# Redesigning a minibinder against a DUF386 protein

The binder covered a patch of β-strands and neighbouring loops on a DUF386 domain-containing protein from Macrococcus canis. The strands offered isoleucine and methionine side chains, while the loops mixed charged and polar residues with a tryptophan. The binder itself was a helical protein of 81 residues.

Target sequence: MLLMEYKNSKLQSDINNPVINKIIDYINEKSLDNVGQGIHTINDNFYYNVIEMNTTIAENREWESHKEFYDVHLILEGSERIQFNYLSNMNLEEYDAKNDWQKMNGNFKFDFILEEGDLLLLEPNDAHKTGIIINAPAPIRKVVFKVHI

Starting binder: MTLEDILKAIEDKENLKKFLEELDKLDSEERKEELQVLINLGQEHPKNPEFIKIISKFSTILDITDENEKEIREVLSKFAQ

All structures and binding outcomes here came from computational prediction, and none was measured. Mutations always refer to the binder, and each candidate was compared with its parent, the best design up to that point.

## Helix 4 and the loop beyond it

With p.Ser56Asp, computed binding went down. The binder's Ser56, in helix 4, had only grazed target Gln37, and the mutant could not be placed on the target with confidence. A carboxylate may have been unwelcome so near target Glu52, although that was only an inference. The starting design remained the parent.

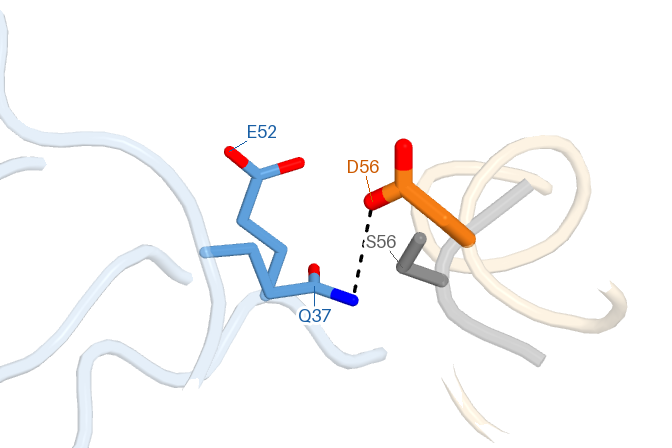
The p.Ser56Asp site near target Gln37 and Glu52, with the old side chain in gray, the new one in orange and target residues in blue. Only one of the repeated predictions is pictured each time, with dashes for its possible hydrogen bonds; the description keeps to bonds found in a majority of the models.

The pair p.Gln36Tyr and p.Leu62Val was predicted to impair binding. In helix 3, Gln36 had made marginal contact with target Asn54, while the loop residue Leu62 had rested against target Asn54, Ala138 and Pro139. No dependable pose emerged. The shorter valine may have fallen short of that surface, but the bulky tyrosine could equally have been responsible.

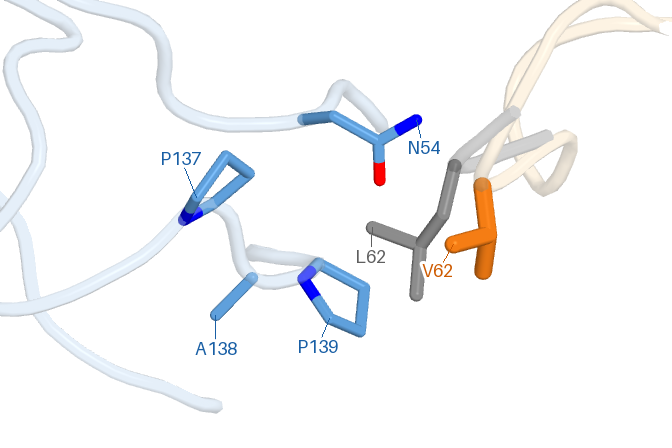
The p.Leu62Val variant overlaid on the parent's pose, with target Asn54, Pro137, Ala138 and Pro139.

## Helix 3 and the loop that follows

A candidate carrying p.Leu41Ile and p.Glu44Phe was predicted to bind more weakly. Leu41 had leaned on target Trp101, and Glu44 had lain across target Ile51 and Met53 while forming a salt bridge with Arg61. Phenylalanine could offer hydrophobic surface but no charge, and β-branched isoleucine suits a helix less well than leucine. The mutant's placement was uncertain, and the two effects could not be separated.

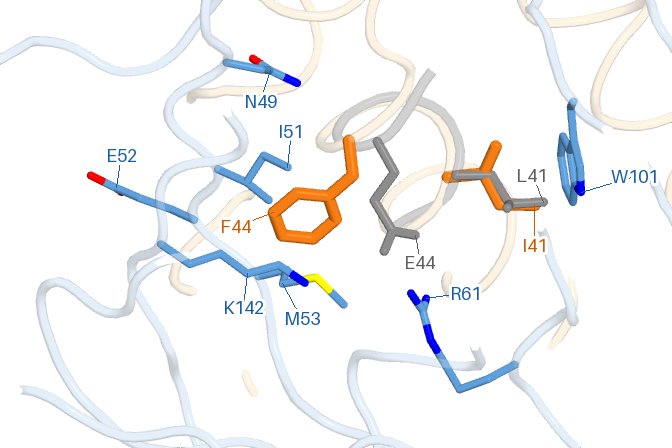
Mutations p.Leu41Ile and p.Glu44Phe superimposed on the parent's pose, near target Ile51, Met53, Arg61 and Trp101.

Computed binding stayed about level with p.Lys47His. The loop lysine had touched target Lys98 and Asn99 and hydrogen-bonded to the Lys98 backbone, whereas histidine kept only the contact with Asn99. Elsewhere, binder Thr60 gained a backbone hydrogen bond to target Asn54, and binder Leu41 came away from Trp101. Gains and losses apparently balanced, and the parent was kept.

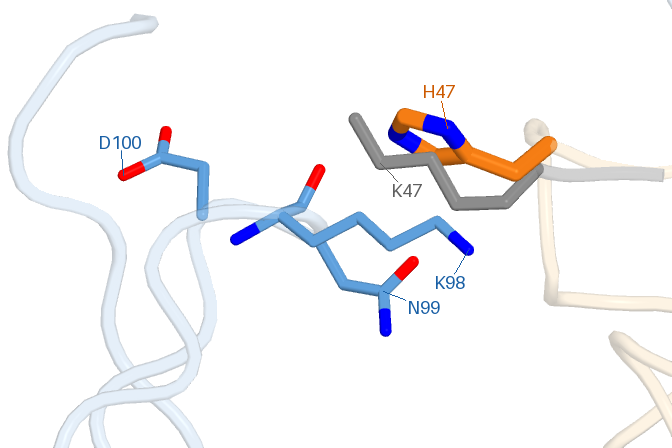
The p.Lys47His site beside target Lys98, Asn99 and Asp100.

The mutation p.Pro46Val was predicted to weaken binding. The binder's proline had sat against target Ile39, and with valine the model found no reliable arrangement. Both side chains are small and nonpolar, so the loss probably reflected proline's ability to restrain the backbone of this loop.

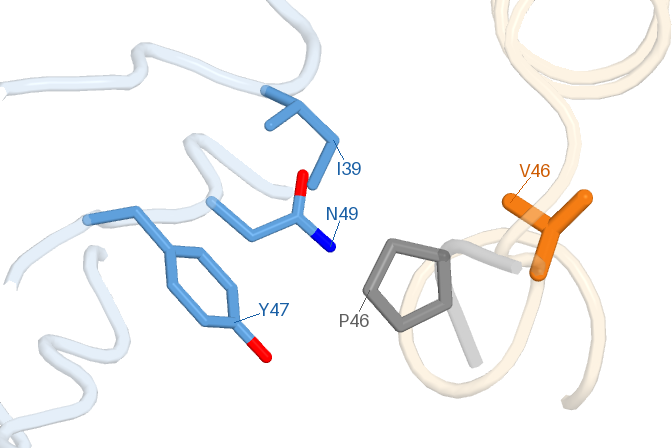
The p.Pro46Val variant overlaid on the parent's pose, near target Ile39, Tyr47 and Asn49.

Together, p.Glu44Arg and p.Ser59Gly brought computed binding down. Arginine put a positive charge where Glu44 had paired with target Arg61. Glycine removed the helix 4 hydroxyl that had bonded to the backbone of target Glu52, and it also tends to loosen helices. Either could explain why the complex became poorly defined.

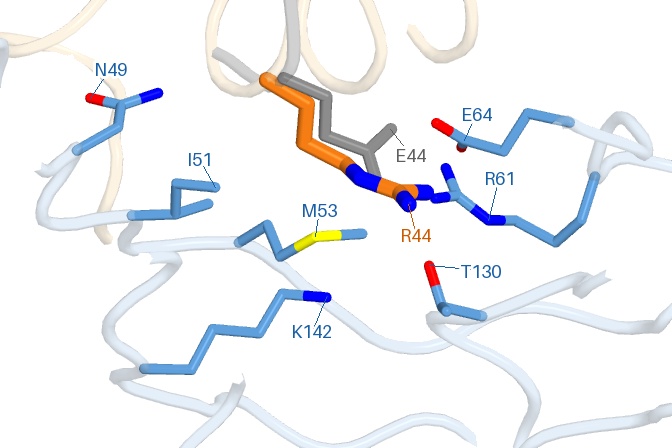
The p.Glu44Arg variant superimposed on the parent's pose, with target Ile51, Met53, Arg61, Glu64 and Lys142.

Combining p.His45Ala with p.Lys47Asn was predicted to impair binding. Alanine lacked the ring that His45 had laid against target Trp101, and asparagine had less reach than the lysine that had bonded to the target's Lys98 backbone. No trustworthy pose resulted. Since histidine had been tolerated at binder position 47, the lost ring was a plausible suspect, though it was not tested alone.

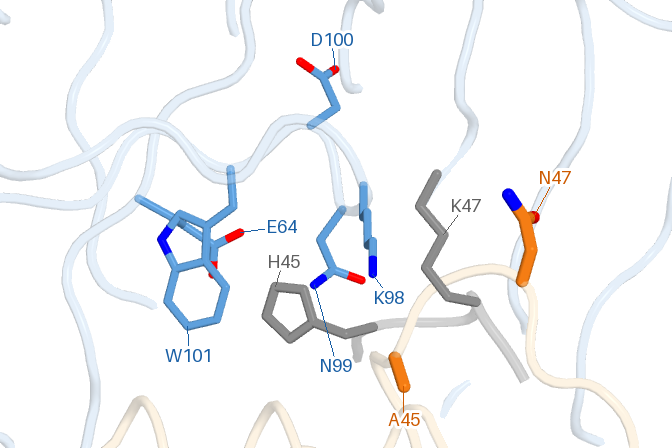
Mutations p.His45Ala and p.Lys47Asn overlaid on the parent's pose, near target Lys98, Asn99 and Trp101.

The candidate with p.His45Trp and p.Ser59Trp was predicted to bind more weakly. These large rings replaced a histidine lying against target Trp101 and a serine tucked against target Glu52. Crowding at either site was possible, but the mutant's position was too uncertain to show it.

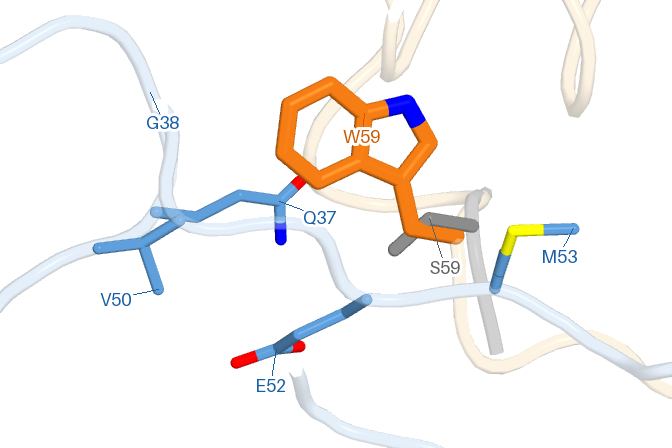
The p.Ser59Trp variant superimposed on the parent's pose, near target Gln37, Glu52 and Met53.

## Around the edges of the interface

After p.Glu11Ile, in helix 1, computed binding fell. Glu11 had hydrogen-bonded to target Asn99 while sitting near the like-charged Asp96. Isoleucine removed both the bond and the potential repulsion, and left no convincing pose. This polar edge seemed a poor home for a hydrophobic side chain.

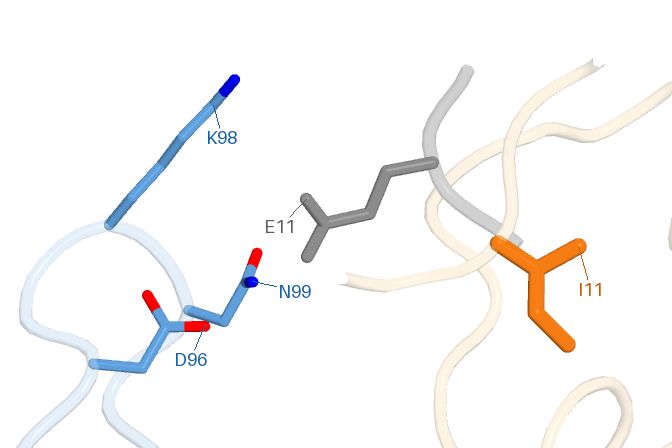
The p.Glu11Ile site near target Asp96, Lys98 and Asn99.

The mutations p.Lys47Phe and p.Leu62Gly were predicted to impair binding. Phenylalanine could not reproduce the lysine's hydrogen bond to the target's Lys98 backbone, and glycine had no side chain to rest on target Asn54, Ala138 and Pro139. The model could not settle on a pose, and this pair alone did not reveal which change mattered.

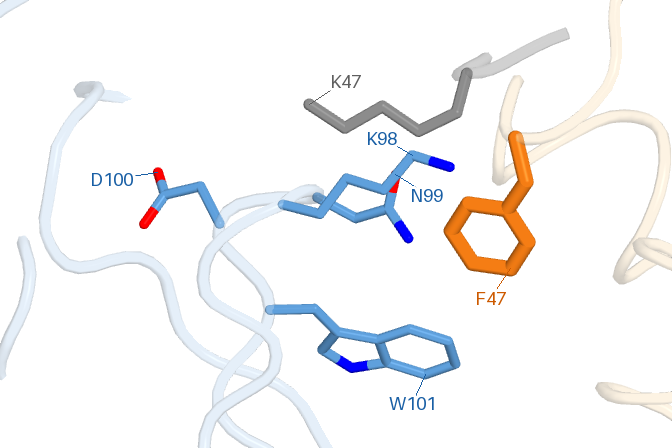
The p.Lys47Phe site beside target Lys98, Asn99, Asp100 and Trp101.

On its own, p.Leu62Gly also lowered computed binding. The complex was again poorly defined, so losing this leucine was enough to do harm, and the phenylalanine in the previous candidate could not be judged. Leucine probably supplied useful packing around target Asn54, while glycine also made the loop more flexible.

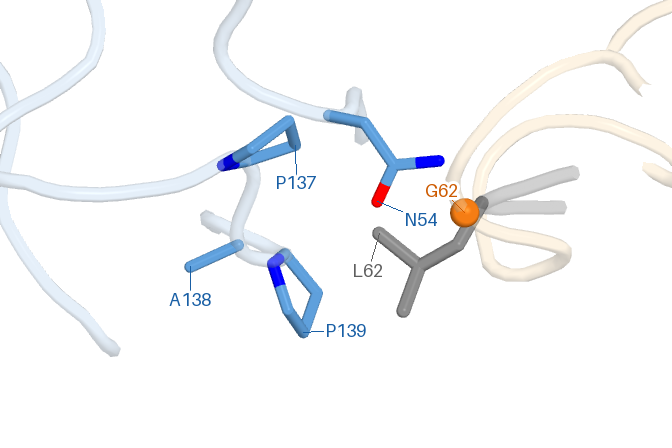
The p.Leu62Gly site with target Asn54, Pro137, Ala138 and Pro139.

The mutation p.Ser56Tyr left predicted binding essentially unchanged. Tyrosine settled against target Gln37 and Gly38, and binder Gln43 gained contacts with target Ile51 and the Glu52 backbone. However, binder Lys47 lost its hydrogen bond and Leu62 left target Pro139. The site evidently had room for a large neutral residue, which suggested that size was not aspartate's problem. The starting design stayed the parent.

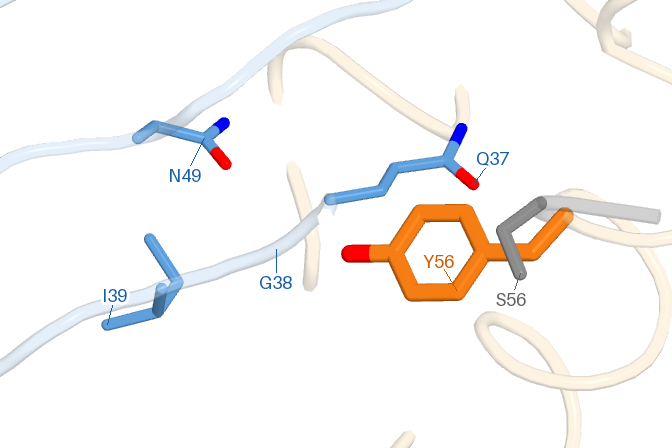
The p.Ser56Tyr site near target Gln37, Gly38, Ile39 and Asn49.

## Helices 3 and 4 along the target's strands and loops

With p.Val37Ile and p.Lys47His, computed binding went up. Val37 in helix 3 had made no consistent target contact, but the slightly longer isoleucine reached target Asn60. His47 again touched Asn99 alone. Binder Glu44 gained a salt bridge to target Lys142 and no longer lay close to Glu64, while Leu41 lost its packing on Trp101.

Because p.Lys47His had been neutral by itself, the gain probably came from the isoleucine or from the combination. This candidate became the parent, carrying both mutations forward.

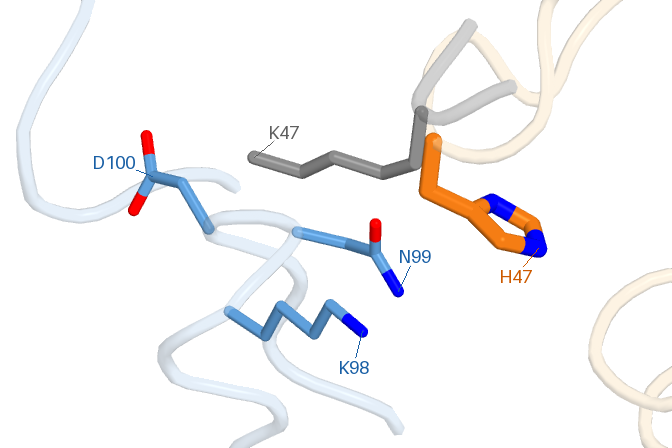
The p.Lys47His site in the double mutant, with target Lys98, Asn99 and Asp100.

Adding p.Leu41Gln and p.Pro49Lys was predicted to impair binding severely. In this parent, Leu41 only brushed target Asn60 and Arg61, and Pro49 at the start of helix 4 had no regular partner on the target. Such sparse contacts did not explain the size of the loss, and the mutant had no reliable pose. Either residue may have helped hold the binder's shape.

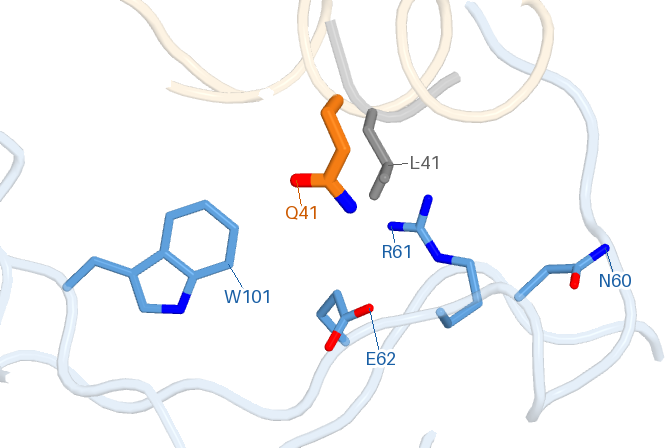
The p.Leu41Gln site near target Asn60, Arg61, Glu62 and Trp101.

Computed binding dropped sharply with p.Ile37Pro and p.Gln43Glu. Ile37 had touched target Asn60, while Gln43 had hydrogen-bonded to target Gln37 and made a backbone hydrogen bond with Asn49. Proline within helix 3 was likely to distort it, and glutamate exchanged an amide able to donate hydrogen bonds for a negative charge. With no credible pose, neither mutation could be singled out.

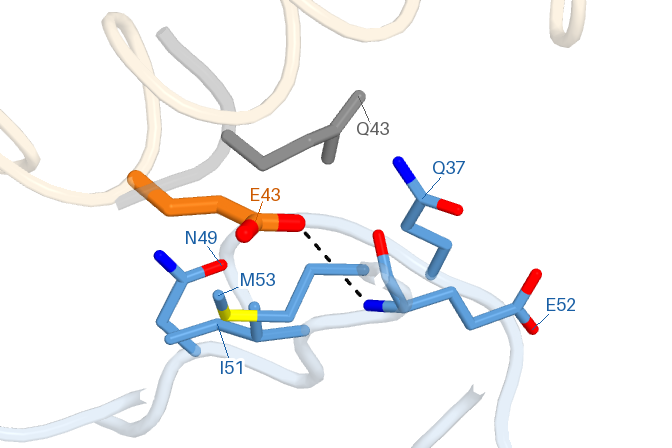
The p.Gln43Glu site with target Gln37, Asn49, Ile51, Glu52 and Met53.

The candidate with p.Ile55Thr was predicted to bind much more tightly. Neither residue at this helix 4 position made lasting contact with the target, so the effect appeared indirect. Binder Asn40 traded its packing on target Met53 for a hydrogen bond to Arg61, binder Leu41 settled against Arg61, and binder Thr60 took up contact with Met53. The smaller, more polar threonine may have let the helices sit differently. This became the new parent, retaining Ile37 and His47.

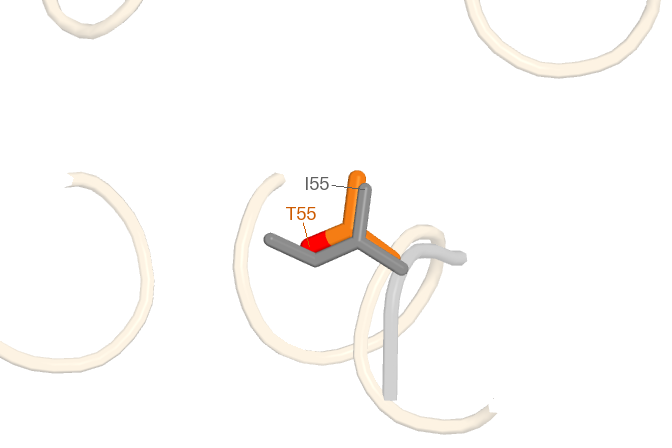
The p.Ile55Thr site, with no target residue near enough to be drawn.

Introduced alone into that parent, p.Leu41Gln reduced computed binding. Leucine had lain against target Arg61, whereas glutamine hydrogen-bonded to the backbone of target Asn60. Binder Asn40 lost its bond to Arg61 and returned to Met53, and binder Leu7 left target Glu62. The new hydrogen bond apparently did not make up for the disturbed packing around the arginine.

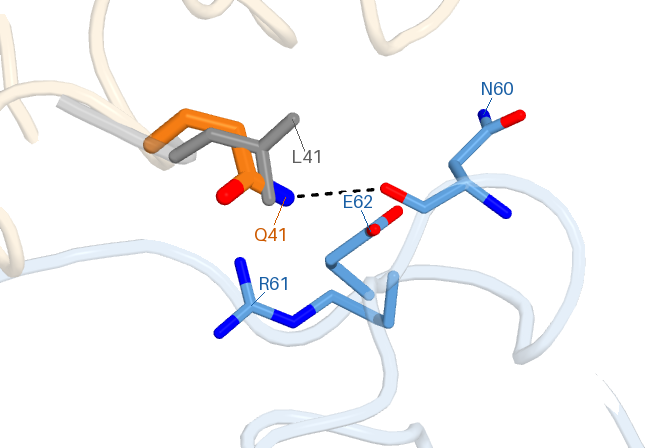
The p.Leu41Gln site beside target Asn60, Arg61 and Glu62.

Pairing p.Leu41Gln with p.Ile52Leu was predicted to weaken binding greatly. Gln41 now only skimmed target Arg61, Glu62 and Trp101. Ile52 in helix 4 had rested on target Ile39, but leucine merely grazed Gly38 and Asn49. The Asn40 bond to target Arg61 was again lost, along with helix 1 contacts to Asn60 and Glu62. The drop exceeded that of glutamine alone, suggesting that isoleucine's shape mattered at binder position 52, at least in this background.

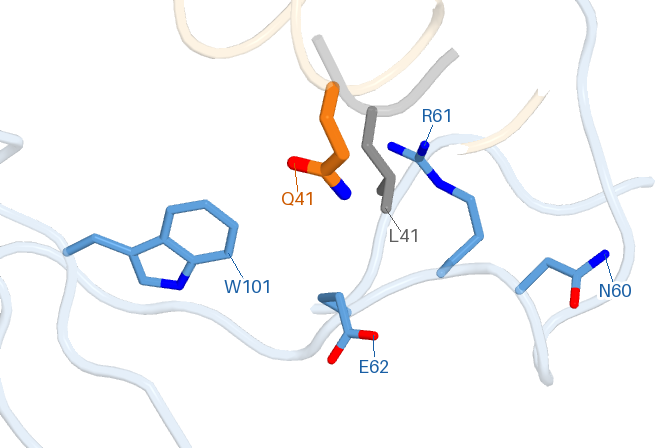
The p.Leu41Gln site in the double mutant, near target Asn60, Arg61, Glu62 and Trp101.

With p.Phe51Ile, computed binding went down steeply. Phe51 in helix 4 had no persistent target contact. Isoleucine did touch target Trp101, but the whole binder shifted, and its Leu7 lost both Glu62 and Trp101. Phenylalanine may have supported the helical bundle from within, so the added contact probably reflected a less favorable arrangement. The parent was retained.

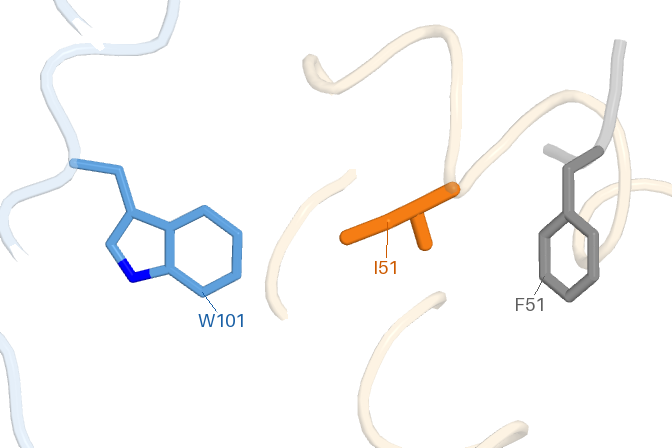
The p.Phe51Ile site near target Trp101, with the parent overlaid on the new pose.

## The complete interface

The best design overall carried p.Val37Ile, p.Lys47His and p.Ile55Thr. It was predicted to bind far more tightly than the starting binder, and its interface was modelled with confidence.

Final binder: MTLEDILKAIEDKENLKKFLEELDKLDSEERKEELQILINLGQEHPHNPEFIKITSKFSTILDITDENEKEIREVLSKFAQ

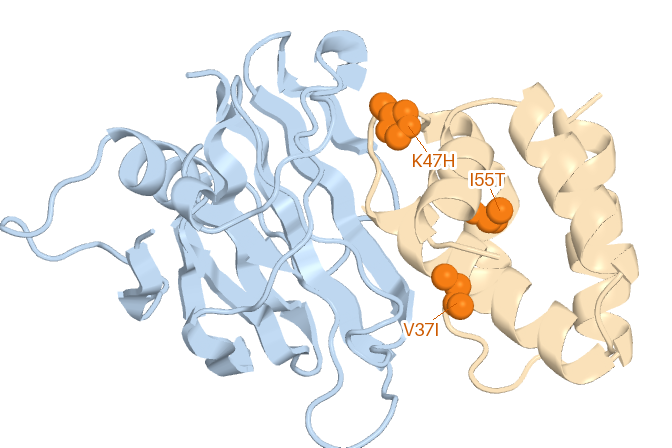
The final complex, with the target in pale blue, the binder in pale orange and side chains that differ from the start as orange spheres.

## What the predictions favored on this surface

Helix 3 carried the center of the modelled interface. Binder Glu44 lay across target Ile51 and Met53, formed salt bridges with Arg61 and Lys142, and hydrogen-bonded to Thr130, which suited an acidic residue with some reach. Around it, the predictions favored leucine at binder position 41 against target Arg61, isoleucine at 37 against Asn60, and neutral amides at 40 and 43 for hydrogen bonding.

On one flank, binder Leu7 and His45 covered target Trp101, Pro46 met Tyr47, and His47 touched Asn99, though lysine had served about as well there. Glutamate was preferred to isoleucine at binder position 11, even though the final model no longer showed its hydrogen bond. Along helix 4 and its loop, binder Ile52 packed against target Ile39, the small Ser59 bonded to Gln37 and the Glu52 backbone, Thr60 and Ile61 made backbone hydrogen bonds with Asn54, and Leu62 rested on Asn54 and Pro137. Away from direct contact, the predictions favored threonine at binder position 55 and phenylalanine at 51.

Single mutations argued against binder Ile11, Gln41, Val46, Ile51, Asp56 and Gly62. Removing the acid at 44, putting proline into helix 3, and greatly resizing 45 or 59 also looked unfavorable, though these were tried only in pairs. Overall, the predictions favored small adjustments that preserved the binder's shape and its contacts around target Arg61.